Side-chain changes in a minibinder against ribosomal protein eS21

The target is small ribosomal subunit protein eS21 from Pectinaria gouldii: MQNDQGEIVDVYIPRKCSATNNILAAKDHASVQINMAEIDPQTGRMTGKQITYALCGELRRMGEADDSVNRLAMKDKMLSEVFGH

The starting design is a 77-residue minibinder: GLPPLEGPDPWLYVEIDFPAGGSEAEIRDYLAWAREFSRNMAEVSRRSPPPRNILFRIRATDEKGRPREEVFQILNQ

Predicted complex (target, then binder):
Amino acid sequence: MQNDQGEIVDVYIPRKCSATNNILAAKDHASVQINMAEIDPQTGRMTGKQITYALCGELRRMGEADDSVNRLAMKDKMLSEVFGH
Amino acid sequence: GLPPLEGPDPWLYVEIDFPAGGSEAEIRDYLAWAREFSRNMAEVSRRSPPPRNILFRIRATDEKGRPREEVFQILNQ
């Protein structure tokens, strides 16, 4: 949503870290958003299966973000579960 | 453009978006991290039948609003 200046203003949009459930700080420049979608290669169109993860910068700095996304994506069935452990 | 999409199974499209207005140092960190993240995810997919081909897009913008993007694919099939 745009505001009064014609630019994207730093509006506080509360987002939660998908892994920790804590609110992401508006100034967290180390955060990342991961959008995952399934695409039908025949048509190049999305199949309708899609999900978005937000990860706080602290999680990225700890080196836990990729494991967290993989676990969440398996739970959400965007990735096949790794059988075995 | 996008590379051709092939294979019998649906592809996974993964977009990695960083906060806007990154300094040069921040953008270097963003891109390096995203490339490693992409490799790790693709490796998980490779080990998980059925493995998925994945199209990655890394998106960042610099302090002047200029896009700094990378698009690539990892074929697991």

The site centers on a target strand running from Val32 to Ile39, which pairs through backbone hydrogen bonds with the binder's first strand. The binder's first helix covers the target's nonpolar Val32, Ile34 and Met36 and reaches its charged Arg60 and Asp66. Target loops around His29, Pro41 and Ser80 form the rim.

All structures and binding changes described here are computational predictions rather than observations. Each trial mutates the parent, the best binder so far, and is compared with it.

With Pro50Glu, the first trial, the binder is predicted to hold the target more tightly. Both side chains at this loop position only graze target Ser80, so their own contacts do not explain the gain. Nearby, binder Met41 gains packing against target Leu79, and binder Pro49 against target Ser80. Removing the rigid proline may let the loop settle more closely. This variant becomes the parent.

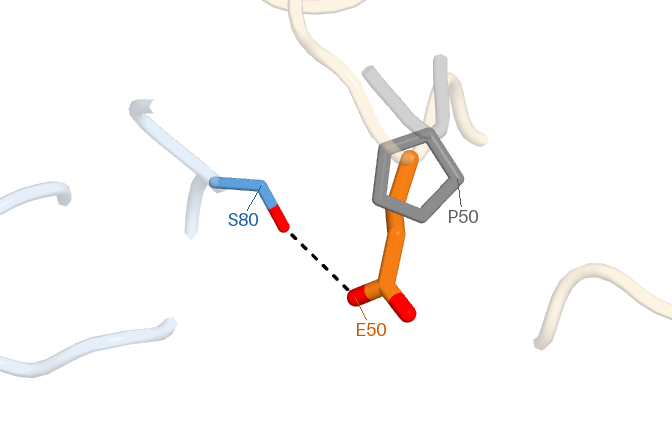
Pro50Glu beside target Ser80, with the old side chain in gray, the new one in orange and target residues in blue. Only one of the repeated predictions is pictured each time, with dashes for its possible hydrogen bonds; a bond that most other predictions lack is treated as absent in the text.

Pro19Leu + Gly21His + Ser48His leaves predicted affinity about level. All three sit in loops. Where Pro19 rests on target His29, leucine reaches target Arg15, Ser31, Val32 and Gln33 and forms a backbone hydrogen bond with Ser31. His48 adds a hydrogen bond to target Ser80, while His21 remains marginal. Binder Phe18 loses its packing on target Val32, however, and binder Asp17 its bond to target Asn35, so gains and losses may cancel. The parent stays.

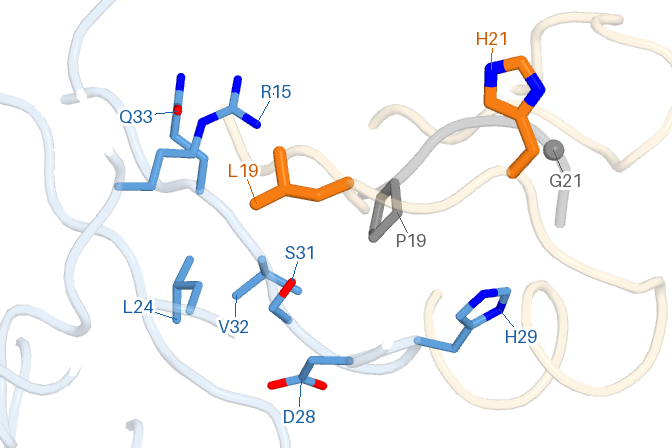
Pro19Leu and Gly21His with target Arg15, His29, Ser31, Val32 and Gln33.

Next to the parent, the Ala20Pro + Pro49Lys + Arg52Lys variant binds worse in the model. Among these loop residues, Pro49 lies against target Ser80, Glu81 and Val82; lysine instead makes a backbone bond to Glu81 and touches Phe83. Lys52 keeps arginine's bond to the backbone of target Met78 but lacks its salt bridge to Glu38, and Pro20 picks up target Tyr12. Losing the snug ring at position 49 or the ion pair could matter, but neither is tested alone. The set is dropped.

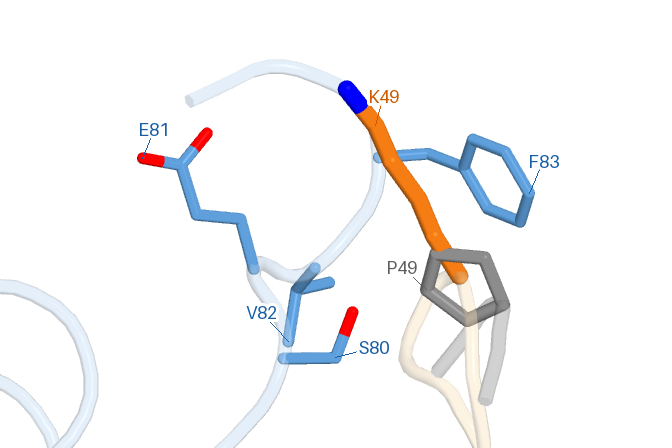
Pro49Lys with target Ser80, Glu81, Val82 and Phe83.

Tyr30Lys + Phe37Tyr + Asn40His, all in the first helix, undermines the modelled interaction. Lys30 still bonds to the backbone of target His29. Tyr37 keeps the packing on target Ile34, Asp66 and Val69 and adds a hydrogen bond to Asn70, while His40 trades a bond to target Asp66 for bonds to Asp67 and Asn70. Elsewhere, binder Leu12 comes away from target Met36. New polar contacts may fail to repay the cost of shedding water and disturbing the packing, and the parent is retained.

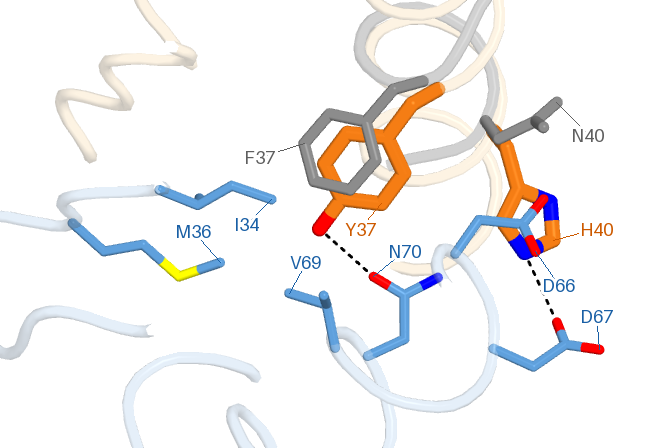
Phe37Tyr and Asn40His with target Ile34, Asp66, Asp67, Val69 and Asn70.

For Gly22Leu + Tyr30Asn + Asn40Arg, computed binding moves upward. Leu22 gives a loop position with no lasting contact a side chain that lies on target His29. In the helix, Asn30 keeps the bond to the His29 backbone and adds one to target Arg60, and Arg40 turns a hydrogen bond with target Asp66 into a salt bridge. Binder Glu26 also engages His29, although binder Asp29 loses its salt bridge to Arg60. Fuller enclosure of His29 is a plausible contributor, but the credit belongs to the set, which passes into the new parent.

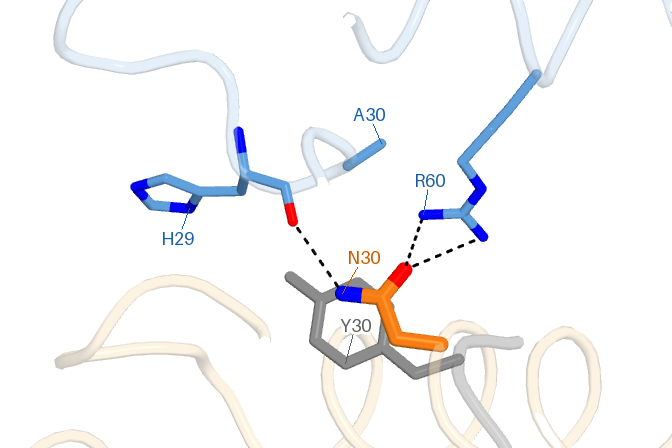
Tyr30Asn with target His29, Ala30 and Arg60.

Predicted binding under Pro10Lys + Trp11Ile + Asn30Thr is impaired. In the first strand, Ile11 keeps the backbone pairing with target Ile39 but lacks the broad ring that covers target Pro41. Thr30 holds target Arg60 and releases the His29 backbone. Lys10, in the loop before the strand, extends its contacts from target Glu38 to Pro41 and Thr47. The lost ring and the lost bond are both possible causes, and none of the mutations is kept.

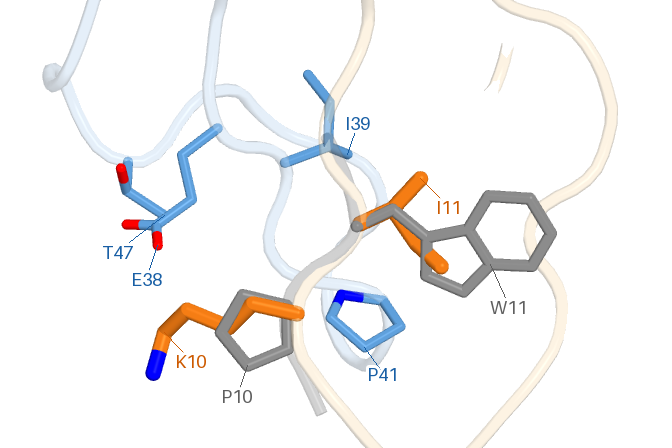
Pro10Lys and Trp11Ile with target Glu38, Ile39, Pro41 and Thr47.

With Asn30Glu alone, the binder is expected to bind about as tightly as before. This helix position exchanges hydrogen bonds to target His29 and Arg60 for a salt bridge with Arg60. Charge pairing seems to compensate, which suggests that the bond to the His29 backbone is replaceable. The parent keeps Asn30.

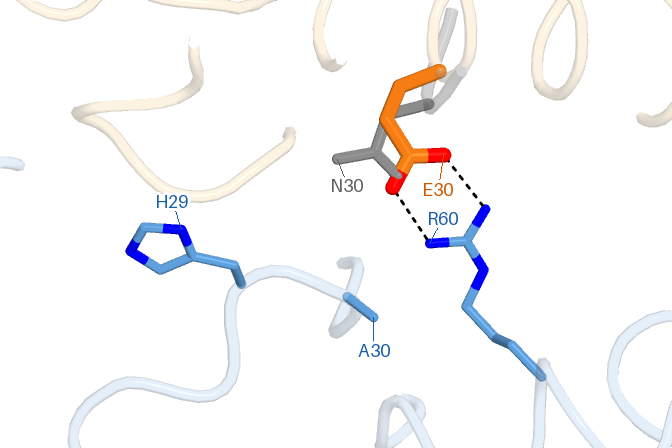
Asn30Glu with target His29, Ala30 and Arg60.

Ala20Pro + Ile54Phe leaves computed affinity essentially flat. Neither original residue has a persistent contact. Pro20 now lies against target Asp10, Val11 and Tyr12, and Phe54, in the second strand, reaches target Leu79. Meanwhile binder Trp11 loses its backbone bond to target Ile39. Extra contact at the periphery brings no net benefit here, and the pair is set aside.

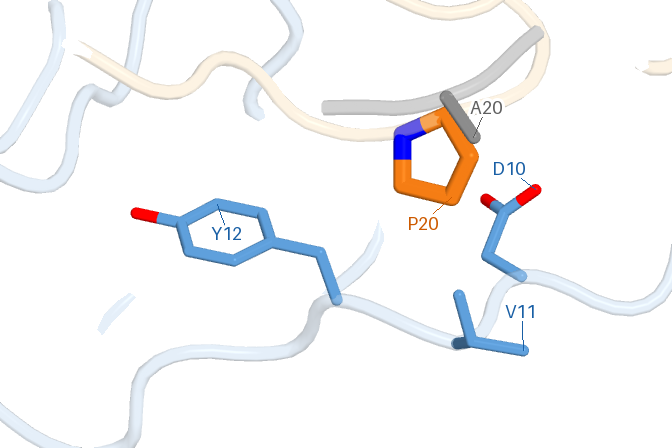
Ala20Pro with target Asp10, Val11 and Tyr12.

Compared with the parent, the Val44Thr variant is predicted to bind about equally well. Valine in the first helix rests against target Asn70, whereas threonine, similar in size but polar, only brushes Asn70 and Glu81. Its hydroxyl finds no hydrogen bond on the target, and the lost packing appears to be worth little. Val44 remains.

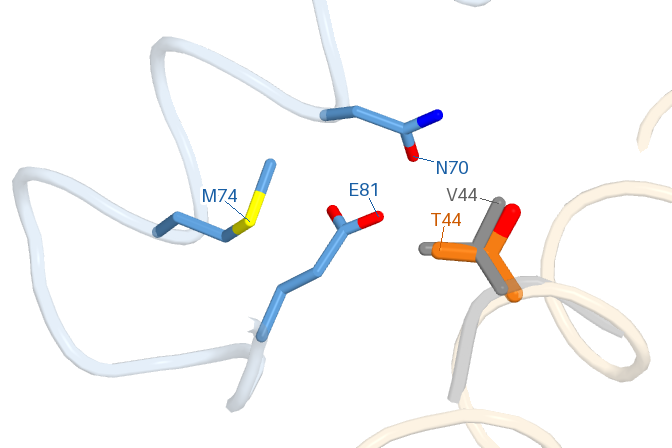
Val44Thr with target Asn70, Met74 and Glu81.

Val14Met leaves the strength of the modelled interaction largely undisturbed. Both residues pack from the first strand onto target Met36. The longer, flexible methionine finds no additional partner, so a small nonpolar side chain seems sufficient. The parent is unchanged.

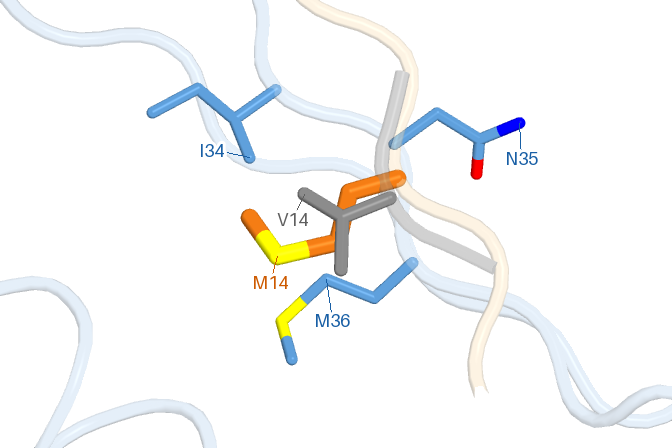
Val14Met with target Ile34, Asn35 and Met36.

For Gly7Phe + Pro8Ile + Arg52Val, predicted binding shows no clear shift. None of the new hydrophobic loop residues settles on the target. The backbone bond from Gly7 to target Gln42 disappears, as does the salt bridge from Arg52 to target Glu38. That ion pair therefore looks dispensable, perhaps because water competes well for charges at the rim. The set is not adopted.

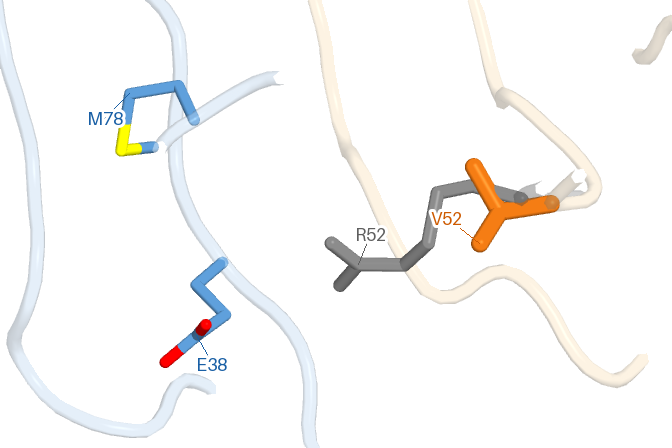
Arg52Val with target Glu38 and Met78.

Binding under Glu6Pro + Pro10Glu + Arg40Asp is roughly preserved in the model. Pro6 only skims the target loop around Pro41. Glu10 brings a negative charge near target Glu38, and Asp40 replaces a salt bridge with a like charge beside target Asp66 and Asp67, though it bonds to Asn70. Repulsion would ordinarily carry a cost, and the contacts do not fully explain this tolerance. The parent stands.

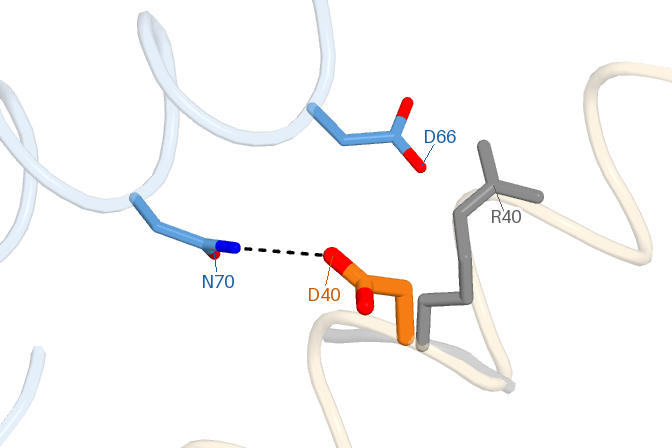
Arg40Asp with target Asp66 and Asn70.

With Arg40Asn + Arg52Lys + Arg68Val, the binder's predicted hold is about as tight as the parent's. Asn40 returns to a neutral hydrogen bond with target Asp66, and Lys52 leaves target Glu38 for the backbone of Met78. Position 68, in the third strand, has no regular contact in either form. Again the salt bridges seem to contribute little, and nothing is carried forward.

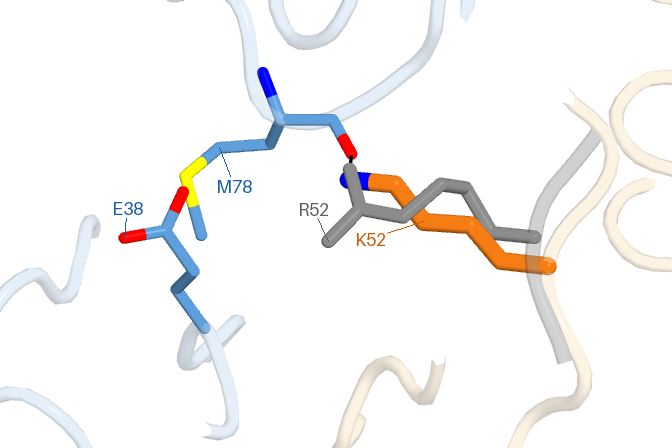
Arg52Lys with target Glu38 and Met78.

Asp17Glu + Trp33Phe + Pro49Gly keeps computed affinity near that of the parent, which is retained. Glu17 maintains the strand pairing with target Gln33 but loses the bond to Asn35. In the helix, the smaller Phe33 still covers target Arg60 and Ala65 but no longer Val32. Gly49 exchanges proline's packing for a backbone bond to target Glu81. New packing of binder Ile16 on target Ile34 and binder Met41 on target Leu79 may offset these losses.

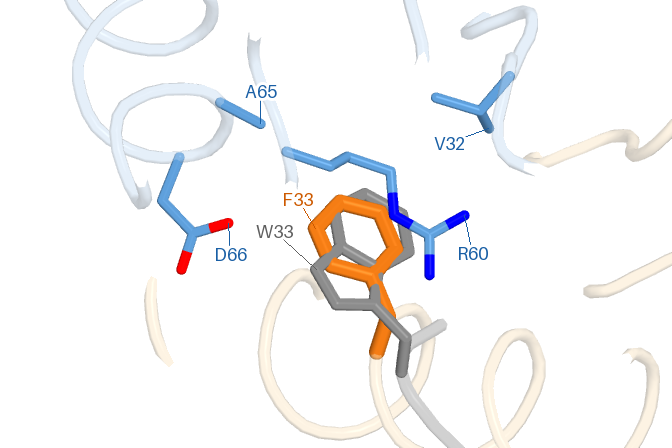
Trp33Phe with target Val32, Arg60, Ala65 and Asp66.

Beside the parent, the Asp9Phe variant is modelled as binding about equally well. Aspartate in this loop scarcely reaches target Pro41, whereas phenylalanine spreads over target Pro41 through Gly44. Binder Leu5 and Trp11 both lose their packing on Pro41, so the ring may redistribute contact more than add to it. It is not kept.

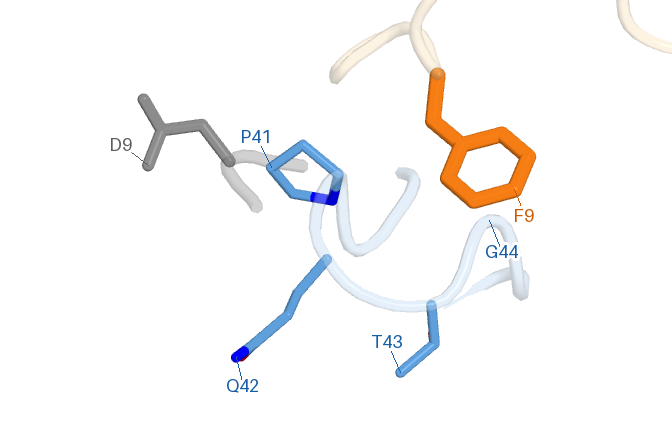
Asp9Phe with target Pro41, Gln42, Thr43 and Gly44, the old binder laid onto the new pose.

Asp9Gly + Arg52Leu slightly reinforces the predicted interaction. Gly9 has no lasting contact, and Leu52 gives up the salt bridge to target Glu38 for a light touch on Met78 and Leu79. Along the strand, binder Trp11 shifts its packing from target Pro41 to Ile39, and binder Tyr13 gains target Met46. Similar shifts occur in neutral trials, so they do not readily explain the small gain. A more flexible loop or a better match to nonpolar neighbors may help. Both mutations enter the parent.

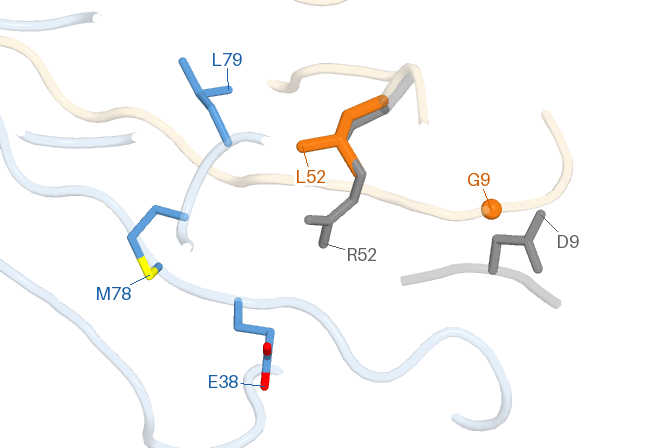
Arg52Leu and Asp9Gly with target Glu38, Met78 and Leu79.

For Ala20Pro + Arg40Asn, expected binding moves in neither direction appreciably. Pro20 this time finds no stable partner, and Asn40 again substitutes a hydrogen bond for the salt bridge to target Asp66. This further suggests that arginine alone does not account for the earlier gain. The parent stays as it is.

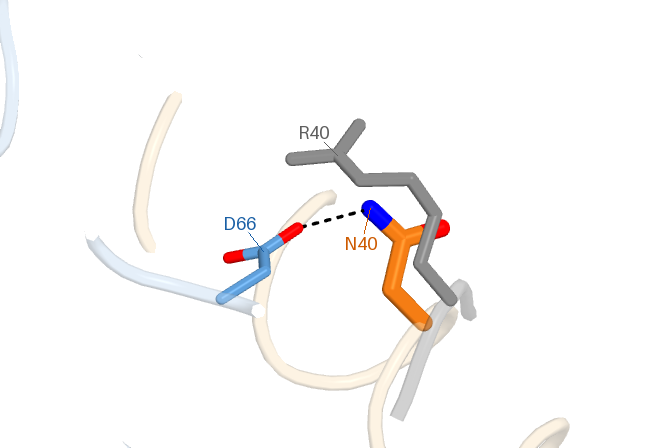
Arg40Asn with target Asp66.

Computed binding under Tyr13Gln is about preserved. Tyrosine in the first strand lies across target Ala37, Ile39 and Met46. Glutamine packs only on Met46 but retains the backbone bond to Ala37, suggesting that strand pairing matters more here than the ring. Tyr13 is retained.

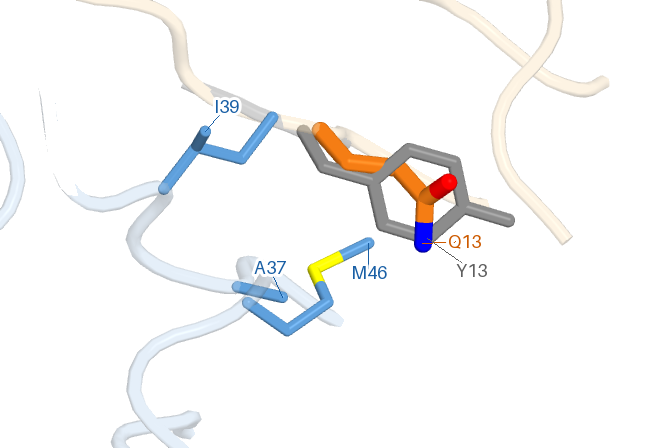
Tyr13Gln with target Ala37, Ile39 and Met46.

The best design carries Asp9Gly + Gly22Leu + Tyr30Asn + Asn40Arg + Pro50Glu + Arg52Leu. It is predicted to bind far better than the start, and its interface is modelled with confidence. Its sequence is: GLPPLEGPGPWLYVEIDFPAGLSEAEIRDNLAWAREFSRRMAEVSRRSPEPLNILFRIRATDEKGRPREEVFQILNQ

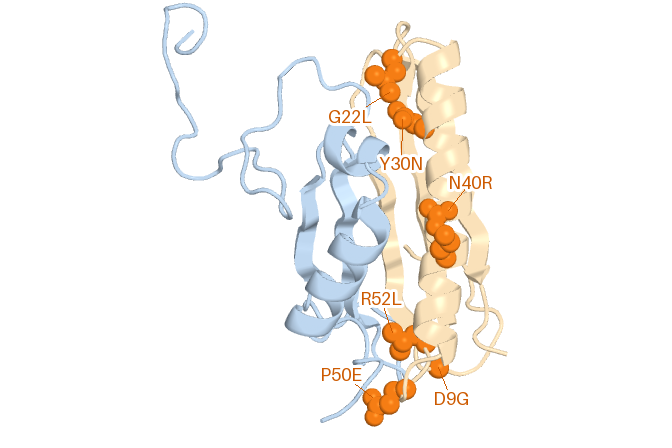
The whole final complex, with the target in pale blue, the binder in pale orange and side chains that differ from the start as orange spheres.

The predictions favor a binder that pairs with the target strand and covers the nonpolar surface beside it. Binder positions 11, 13, 15 and 17 supply backbone bonds to target Ile39, Ala37, Asn35 and Gln33. Hydrophobic binder Leu12 and Met41 meet target Met36, while aromatic residues at 18, 33 and 37 cover target Val32, Ile34, Ala65 and Val69. At the rim, the favored combination places leucine at 22 against target His29 and asparagine at 30 beside target Arg60, where glutamate serves about as well. Glutamate is preferred to proline at 50, and glycine at 9 together with leucine at 52 adds a little. Position 40 accepts arginine, asparagine or aspartate in the combinations tried.

The changes to avoid are known only from groups that lower predicted binding: isoleucine for Trp11, lysine at 10 or 49, lysine or threonine at 30, and tyrosine at 37 with histidine at 40. Extra hydrophobic bulk at the periphery and salt bridges to target Glu38 or Asp66 bring no dependable predicted gain, and are poor reasons to disturb the paired strand or the packing alongside it.